Target, 5-hydroxyisourate hydrolase from Candidatus Pelagibacterales: MSNGYLTTHVLDIYNGTPGKGIKGEIYIIENNKKNKIKEFNLNNEGRSESPILNKEEFRIGKYELVFYCGEYFKKFTNIKEPFFIDDVIIRFGINDTDQHYHVPLLVSPWSYSTYRGS

Starting antibody Fv: VH: QVQLVQSGAEVRKPGASVTVSCKTSGYSFDDAFIVWVRQAPGQGLEWMGVIIVVVGQTYFAQKFKGRVTLTRDTSTSTVFMELSSLRSDDTAIYYCAREEFLRTSDGMVLVIHFWGQGTLVTVSS VL: DIVMTQSPLSLPVTPGEAASISCRSSQSRVTPNGYNRLDWYLQKPGQSPQLLIYLASKRHTGVPHRFSGSGSGTEFTLKISRVEAEDVGVYYCMQSLLYSTFGQGTKVEIK

A model of the two together, with the target as the first chain:
């Protein structure tokens, strides 16, 4: 069992609010194939209610987070579609099972930024 | 307490560039959204752009694209605004401002609340 | 760009009377939580702007209760129930966070 865990935090920088209700998915990449681990929704603070990966799921590997920002912005803006930044896909690696990994997302219809947070 | 302290007044000729600094204290600099707003004499407030310090991403009003550059120096907790190809109608007071993260009953919102003292930039021949 | 239109642009007021300032936006901006993304600022003479009202109706900490904001969609109002001498200055509405725009300002002065 690992002692690490994975979290996210999404800020909608267009509106200046957390990314409440954005749907997400996480995949593990094995032998060049994507295998879905789970789906999640972001709460009122723009976070998942629990770590995205539990102890059994949190292992060394390559992962992909998918954030369905397109349907979110469609609902909450009057910007003409398709958005320049639609859904956001972040591929990243975990190489230490005893660390907290935090993957924040700053997103608007025209740009996004991600980094390893703390 | 949060403070934003700007550099002093500047005088420039048309065609030149100017840089205004905005030093922050009393709050984490890396989390900041630093907004720039100007006010020409006798006129209203005009939003110029913003820098998201942690990633260095910038956004500008269309009017200023190509003429405004925003940069940051984390070692001094300072943001810099450079305006190039100055014209006489760029004469204004330039403000930097920063967000306050306010809790609401069902979430949070970022609101621009903390303002620097303003820097007068005069462009004259 | 979203255009913010204030009226009146000049508002002379007798102390103790009420004042009302309108702001219209060219588009509605509603947050995912159902709030209107509209903030009000006061710029007193010789000072930087100060936040009064955020999300159309919420008073910022320390703002006197004589200030109130209302409205939704594209039409918004700032009211001062009893104007005091310290309330003079220019009032701005603004929508944010990215590509923010200000109204033209309303100058409130004692007549």
């Amino acid at each position: 069992m690992s002692n690490g865990y994975l979290t996210t935090h999404v800020l909608d920088i267009y509106n200046g609010t957390p990314g409440k209700g954005i749907k997400g998915e996480i995949y593990i990449i094995e032998n060049n194939k994507k295998n879905k681990i789970k789906e999640f929704n972001l709460n009122n603070e723009g976070r998942s209610e629990s770590p995205i990966l539990n102890k059994e799921e949190f292992r060394i590997g390559k992962y992909e987070l998918v954030f369905y920002c397109g349907e979110y912005f469609k609902k909450f803006t009057n910007i003409k579609e398709p958005f320049f930044i639609d859904d956001v896909i972040i591929r990243f690696g975990i190489n230490d099972t005893d660390q907290h990994y935090h993957v924040p997302l700053l997103v608007s219809p025209w740009s996004y930024s991600t980094y390893r947070g703390s | 307490q949060v403070q934003l302290v700007q550099s002093g007044a500047e005088v420039r000729k048309p065609g030149a560039s100017v840089t205004v600094s905005c030093k922050t204290s009393g709050y984490s600099f890396d989390d900041a959204f630093i907004v720039w707003v100007r006010q020409a004499p006798g006129q209203g407030l005009e939003w110029m752009g913003v820098i998201i310090v942690v990633v260095g991403q910038t956004y500008f009003a269309q009017k200023f694209k190509g003429r405004v550059t925003l940069t940051r120096d984390t070692s001094t907790s300072t943001v810099f605004m450079e305006l190039s190809s100055l014209r006489s109608d760029d004469t204004a007071i330039y403000y930097c401002a920063r967000e306050e993260f306010l809790r609401t009953s069902d979430g949070m919102v970022l609101v621009i609340h903390f303002w620097g003292q303003g820097t007068l930039v005069t462009v004259s021949s | 760009d979203i255009v913010m239109t204030q009226s009146p642009l000049s508002l002379p007021v007798t102390p103790g009377e009420a004042a009302s300032i309108s702001c219209r936006s060219s588009q509605s901006r509603v947050t995912p939580n159902g709030y209107n993304r509209l903030d009000w600022y006061l710029q007193k003479p010789g000072q930087s702007p100060q936040l009064l009202i955020y999300l159309a109706s919420k008073r910022h900490t320390g703002v006197p209760h004589r200030f109130s904001g209302s409205g939704s969609g594209t039409e918004f109002t700032l009211k001062i129930s009893r104007v005091e001498a310290e309330d003079v200055g220019v009032y701005y509405c603004m929508q944010s966070l990215l590509y923010s725009t200000f109204g033209q300002g309303t100058k409130v002065e004692i007549k």

H: and L: mark the binder's heavy and light chains, each numbered sequentially, and unprefixed residues belong to the target. All structures and binding outcomes here come from computation and still await experimental testing.

The site centres on the target's Ile13, Tyr14 and Asn15 loop and its flanking strands. At the start, H:Phe33, H:Ile52, H:Tyr59 and L:Leu98 surround Ile13, while H:Leu110 pairs with the Gly16 backbone. CDR-H2 also reaches Ser111, Ser113 and Tyr115, and L:Pro32 rests against helical Tyr72 and Phe76.

Trial 1. Carrying H:p.Phe33Tyr, H:p.Val54Leu and L:p.Leu98Val, the binder is predicted to bind far worse than the start, which remains the working design. The original side chains cover Leu11, Ile13, Tyr14 and Tyr115. Adding a hydroxyl and reshaping aliphatic groups may spoil that hydrophobic fit, but the variant has no reliable pose to inspect.

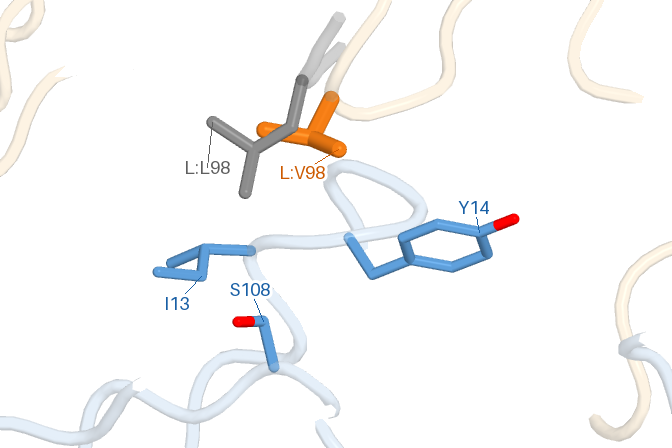
L:p.Leu98Val beside Ile13, Tyr14 and Ser108, with the old side chain gray, the new one orange and target residues blue. Dashes in these pictures mark polar contacts in a single prediction; some don't hold up in repeat predictions, and the text doesn't count them.

Trial 2. The L:p.Arg29Glu, L:p.Pro32Ile and L:p.Leu98Ile mutant looks like a wash in the prediction and is set aside. Neither charge at L:29 engages the target steadily. L:Ile32 keeps Phe76 but gives up Asn15 and Tyr72, while L:Ile98 preserves leucine's packing and adds a backbone hydrogen bond with Tyr14. These changes may offset each other.

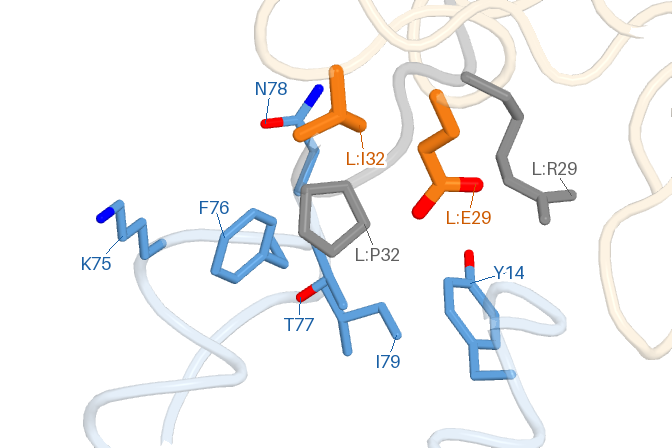
L:p.Pro32Ile and L:p.Arg29Glu near Phe76 and Asn78, with the old binder laid onto the new pose.

Trial 3. With H:p.Phe101Trp, H:p.Met108Ser and L:p.Thr31Asn, predicted affinity rises above that of the working design, and all three are kept. H:Phe101 has no stable contact, whereas tryptophan lies across Leu11, Gly16 and Thr17. H:Ser108 and L:Asn31 merely graze the target, giving up packing on Glu45 and Thr17 respectively. The larger indole plausibly helps by reaching the strand surface, although its effect is not isolated.

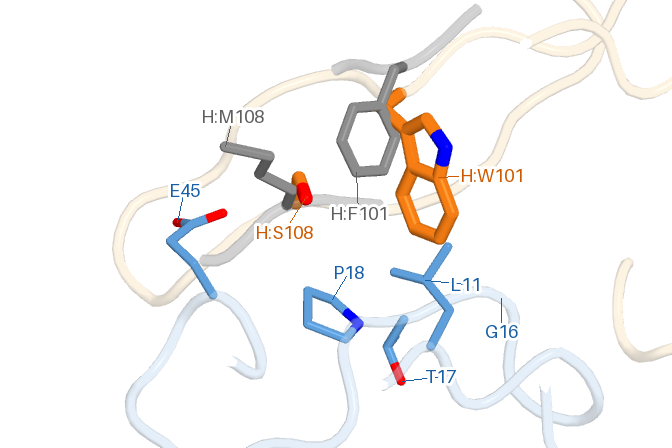
H:p.Phe101Trp and H:p.Met108Ser with Leu11, Gly16, Thr17, Pro18 and Glu45.

Trial 4. For L:p.Ser28Arg and L:p.Leu98Arg, the computed binding outlook is strongly negative. L:Arg28 loses serine's light touch on Asn78. L:Arg98 retains the Tyr14 contacts and reaches Trp110, while the salt bridge from H:Arg103 to Glu45 disappears. A charge in these hydrophobic surroundings may be costly, but the contacts alone do not explain so large a drop.

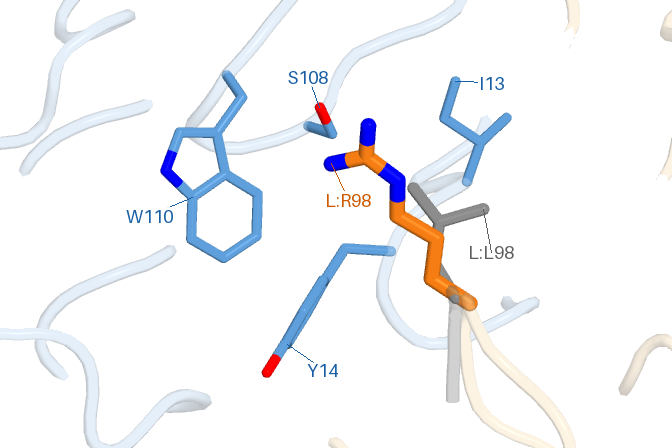
L:p.Leu98Arg among Ile13, Tyr14, Ser108 and Trp110.

Trial 5. Carrying H:p.Gln57Leu, H:p.Val109Thr and L:p.Leu97Gly, the binder is expected to bind much worse than the working design. Beforehand, L:Leu97 sits against Tyr14 and Asn15, H:Gln57 brushes Ser113, and H:Val109 skims Gly16 and Thr17. The variant cannot be placed with confidence, leaving the cause open.

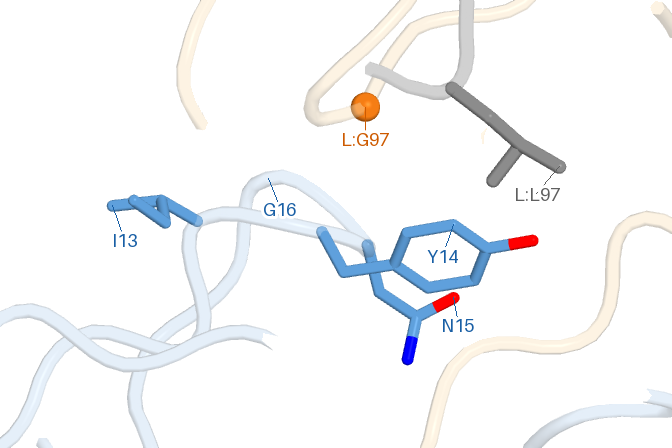
L:p.Leu97Gly beside the target stretch from Ile13 to Gly16.

Trial 6. The H:p.Ile52Val and L:p.Asn33Arg mutant looks like a large step backward in the model. Shortening H:Ile52 removes its packing on Ile13 and leaves only a glancing contact with Leu106. L:33 moves from Phe76 to Lys20, where the positive charges may repel, and the Glu45 salt bridge is lost.

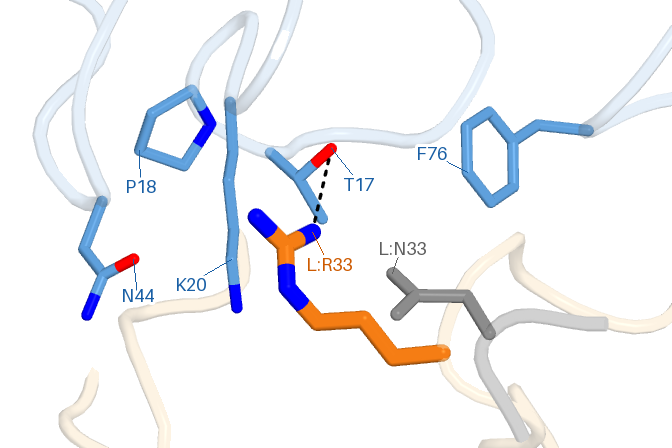
L:p.Asn33Arg with Thr17, Pro18, Lys20, Asn44 and Phe76.

Trial 7. With H:p.Leu110Phe and L:p.Leu97Ile, modelled affinity sinks far below that of the working design. H:Phe110 keeps the Gly16 backbone bond and adds Leu11, but L:97 trades Tyr14 and Asn15 for Gly16. CDR-H2 also loses packing on Ile13 and Leu106, suggesting that the new shapes shift how the binder sits.

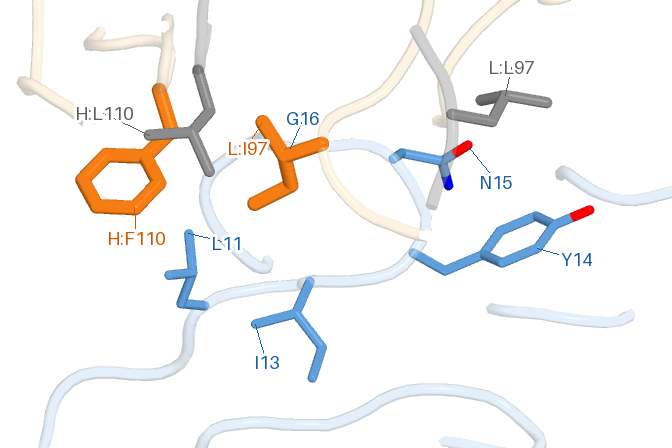
H:p.Leu110Phe and L:p.Leu97Ile around Leu11, Tyr14, Asn15 and Gly16.

Trial 8. For H:p.Leu110His, L:p.Tyr35Gln and L:p.Leu98Phe, the predicted binding outlook is sharply negative. The replaced residues lie against Gly16, Thr17 and Tyr14 respectively, and both leucines make backbone hydrogen bonds. Extra polarity or bulk could disturb this close approach, though no dependable complex emerges.

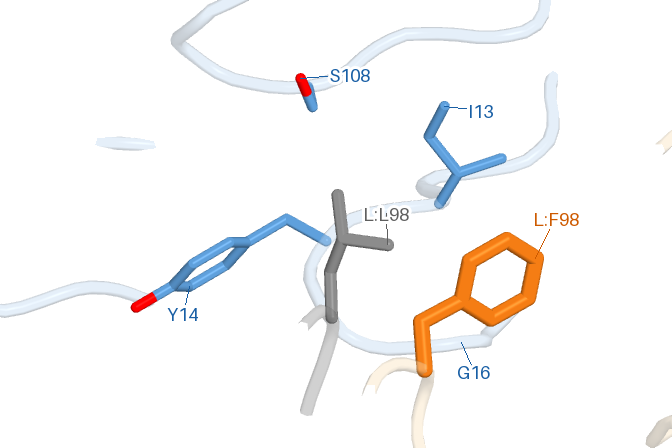
L:p.Leu98Phe near Ile13, Tyr14, Gly16 and Ser108.

Trial 9. Carrying H:p.Trp101Phe and H:p.Val109Ser, the binder is predicted to bind far worse, and its placement is uncertain. Losing the indole over Leu11, Gly16 and Thr17 is a plausible cause. However, the starting design docks with H:Phe101, so replacing H:Val109 may matter too, despite its faint target contact.

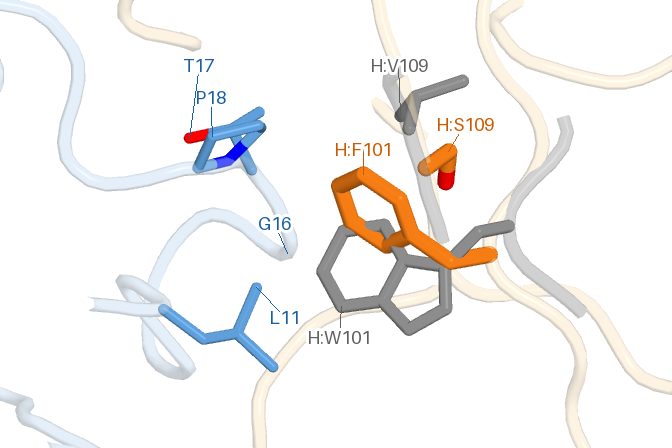
H:p.Trp101Phe and H:p.Val109Ser beside Leu11, Gly16, Thr17 and Pro18.

Trial 10. The H:p.Ser108Leu and L:p.Arg37Ser mutant looks like a step backward in predicted binding. H:Leu108 settles on Pro18, which serine only skims, but L:Ser37 lacks arginine's hydrogen bond to the Asn15 backbone. That loss, with reduced CDR-H2 packing on Ile13 and Leu106, may outweigh the added hydrophobic contact.

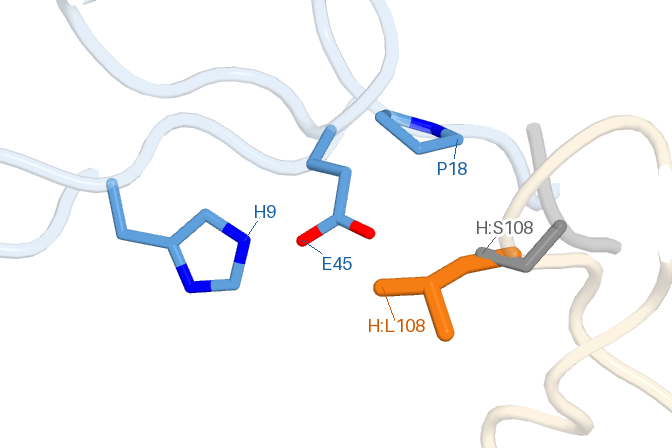
H:p.Ser108Leu near His9, Pro18 and Glu45.

Trial 11. With H:p.Ile52Val, L:p.Arg29Tyr and L:p.Asn33Phe, computed affinity rises, and this becomes the working design. L:Tyr29 brushes Asn78, where arginine has no steady contact, and L:Ser28 gains a backbone hydrogen bond to that residue. Yet H:52 leaves Ile13, L:33 leaves Phe76, and the Glu45 salt bridge goes, so the contacts explain the gain poorly. Since trial 6 shares H:Val52, its drop more likely reflects L:Arg33.

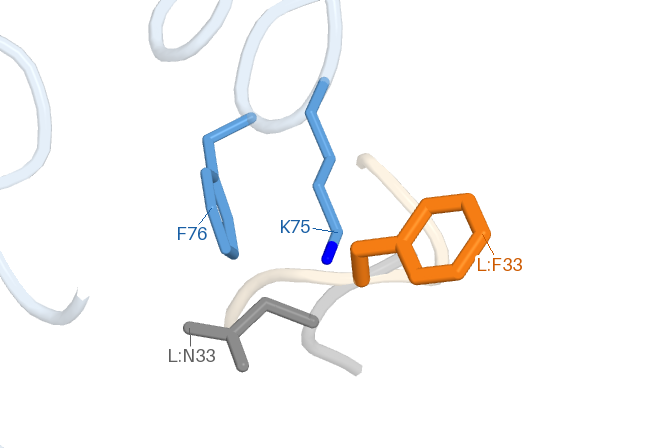
L:p.Asn33Phe with Lys75 and Phe76.

Trial 12. For H:p.Val52Ile, H:p.Thr104Ile and L:p.Ser28Thr, the modelled binding outlook is neutral, and the working design stays. H:Ile52 recovers Ile13, while H:104 has no lasting contact in either form. L:Thr28 loses the Asn78 hydrogen bond and L:Arg37 loses its bond to Asn15, perhaps cancelling the restored packing.

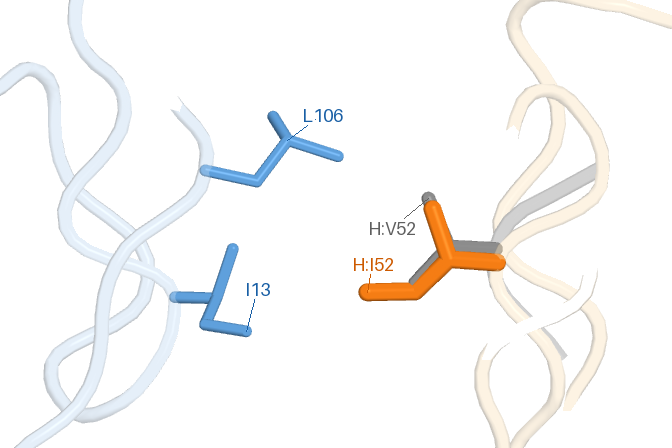
H:p.Val52Ile beside Ile13 and Leu106.

Trial 13. Carrying H:p.Phe33Tyr, L:p.Tyr29Met and L:p.Leu98Val, the binder is expected to bind much worse, with no trustworthy pose. In the working design, H:Phe33 and L:Leu98 hold Ile13 and Tyr14, while L:Tyr29 only grazes Asn78. Trial 1 shares H:Tyr33 and L:Val98, which casts suspicion on that pair without separating them.

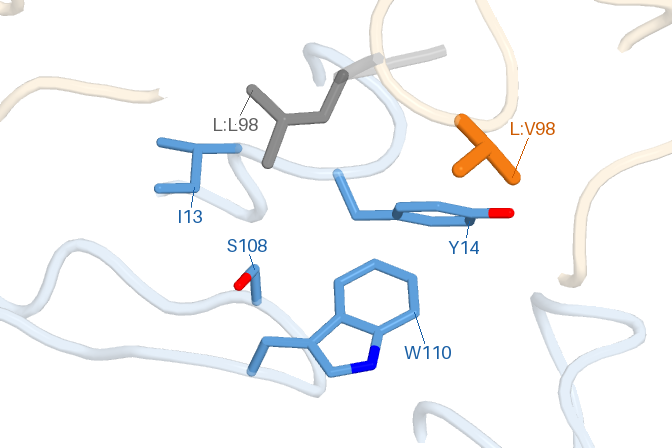
L:p.Leu98Val near Ile13, Tyr14 and Trp110, with the variant laid onto the earlier design's pose.

Trial 14. The H:p.Phe33Met, H:p.Ser108Asn and L:p.Tyr29Phe mutant looks like a setback in the prediction. H:Met33 loses Ile13, L:Phe29 loses the touch on Asn78, and H:Asn108 stays as marginal as serine. A flexible methionine may cover Ile13 less well than a flat ring does, and new CDR-L1 contacts apparently do not compensate.

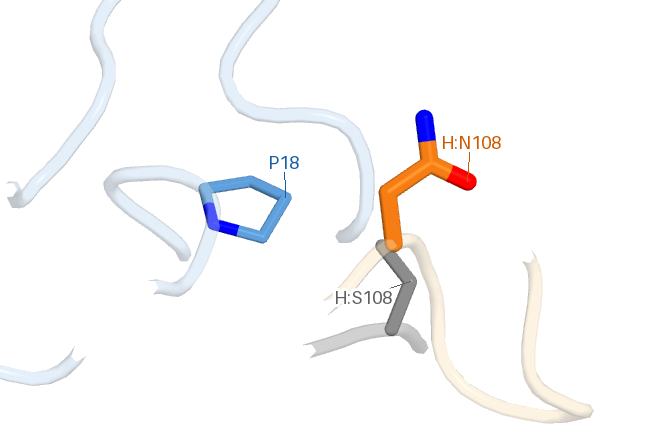
H:p.Ser108Asn beside Pro18.

Trial 15. With L:p.Asn36Ser and L:p.Leu97Gly, predicted affinity climbs above that of the working design, and both are kept. L:36 has no stable contact before or after, and L:Gly97 gives up packing on Tyr14 and Asn15. Meanwhile L:Asn31 gains Thr17, L:Pro32 gains Asn15, and the L:Arg37 hydrogen bond moves from the Asn15 backbone to its side chain. Removing leucine may let CDR-L1 settle closer. Glycine also appears in trial 5, so that drop probably depends on the accompanying substitutions or the background.

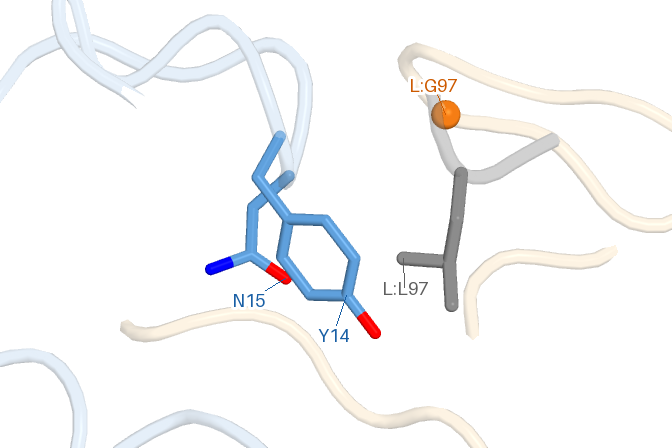
L:p.Leu97Gly next to Tyr14 and Asn15.

Trial 16. For H:p.Tyr59Leu, H:p.Ser108Phe and L:p.Val30Leu, the computed binding outlook is strongly negative. H:Tyr59 covers Ile13 and hydrogen-bonds to Ser111, a bond that a leucine side chain cannot make. The other substitutions enlarge residues that scarcely meet the target. Without a credible pose, lost bonding and crowding cannot be told apart.

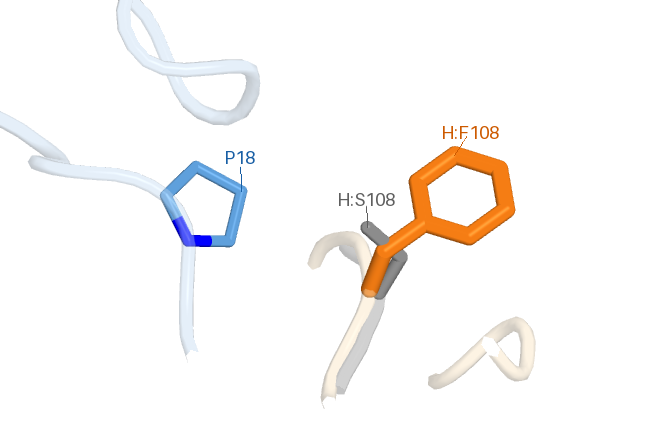
H:p.Ser108Phe near Pro18, with the variant laid onto the earlier design's pose.

The best design comes from trial 15 and is predicted to bind far better than the start. It carries H:p.Ile52Val, H:p.Phe101Trp, H:p.Met108Ser, L:p.Arg29Tyr, L:p.Thr31Asn, L:p.Asn33Phe, L:p.Asn36Ser and L:p.Leu97Gly.

Final sequence: VH: QVQLVQSGAEVRKPGASVTVSCKTSGYSFDDAFIVWVRQAPGQGLEWMGVIVVVVGQTYFAQKFKGRVTLTRDTSTSTVFMELSSLRSDDTAIYYCAREEWLRTSDGSVLVIHFWGQGTLVTVSS VL: DIVMTQSPLSLPVTPGEAASISCRSSQSYVNPFGYSRLDWYLQKPGQSPQLLIYLASKRHTGVPHRFSGSGSGTEFTLKISRVEAEDVGVYYCMQSGLYSTFGQGTKVEIK

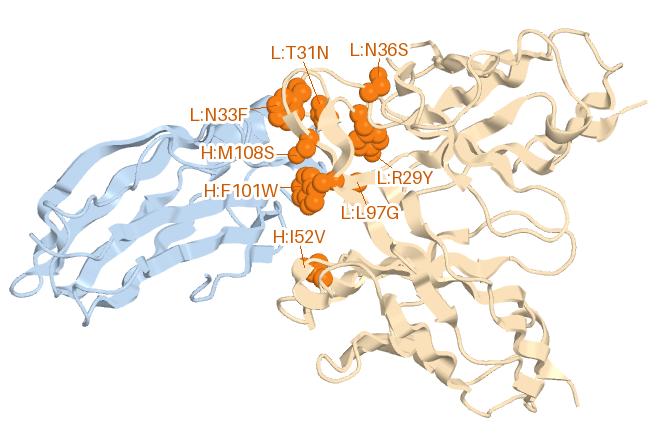
The final complex, with the target pale blue, the binder pale orange and side chains that differ from the start as orange spheres.

The predictions favor a hydrophobic enclosure for Ile13 and Tyr14, built from aromatic H:Phe33 and H:Tyr59 with leucine, or possibly isoleucine, at L:98. They also favor a broad ring, H:Trp101, over Leu11 and Gly16 to Pro18. Backbone hydrogen bonds join H:Leu110 to Gly16 and L:Leu98 to Tyr14, while H:Tyr59 bonds to Ser111 and the long, polar L:Arg37 reaches Asn15.

Around this core, H:Val54 and H:Val55 meet Tyr115, L:Tyr99 meets Trp110, and L:Pro32 covers Tyr72 and Phe76. In the final model, L:Phe33 also lies against Thr17, Pro18, Lys20 and Asn44. Small residues suffice at H:108 and L:97.

The predictions disfavor arginine at L:33 or L:98, pairing H:Tyr33 with L:Val98, shortening L:Arg37, and the replacements tried for H:Tyr59, H:Val109 and H:Leu110. Every trial combines substitutions, so these single-position preferences remain inferences.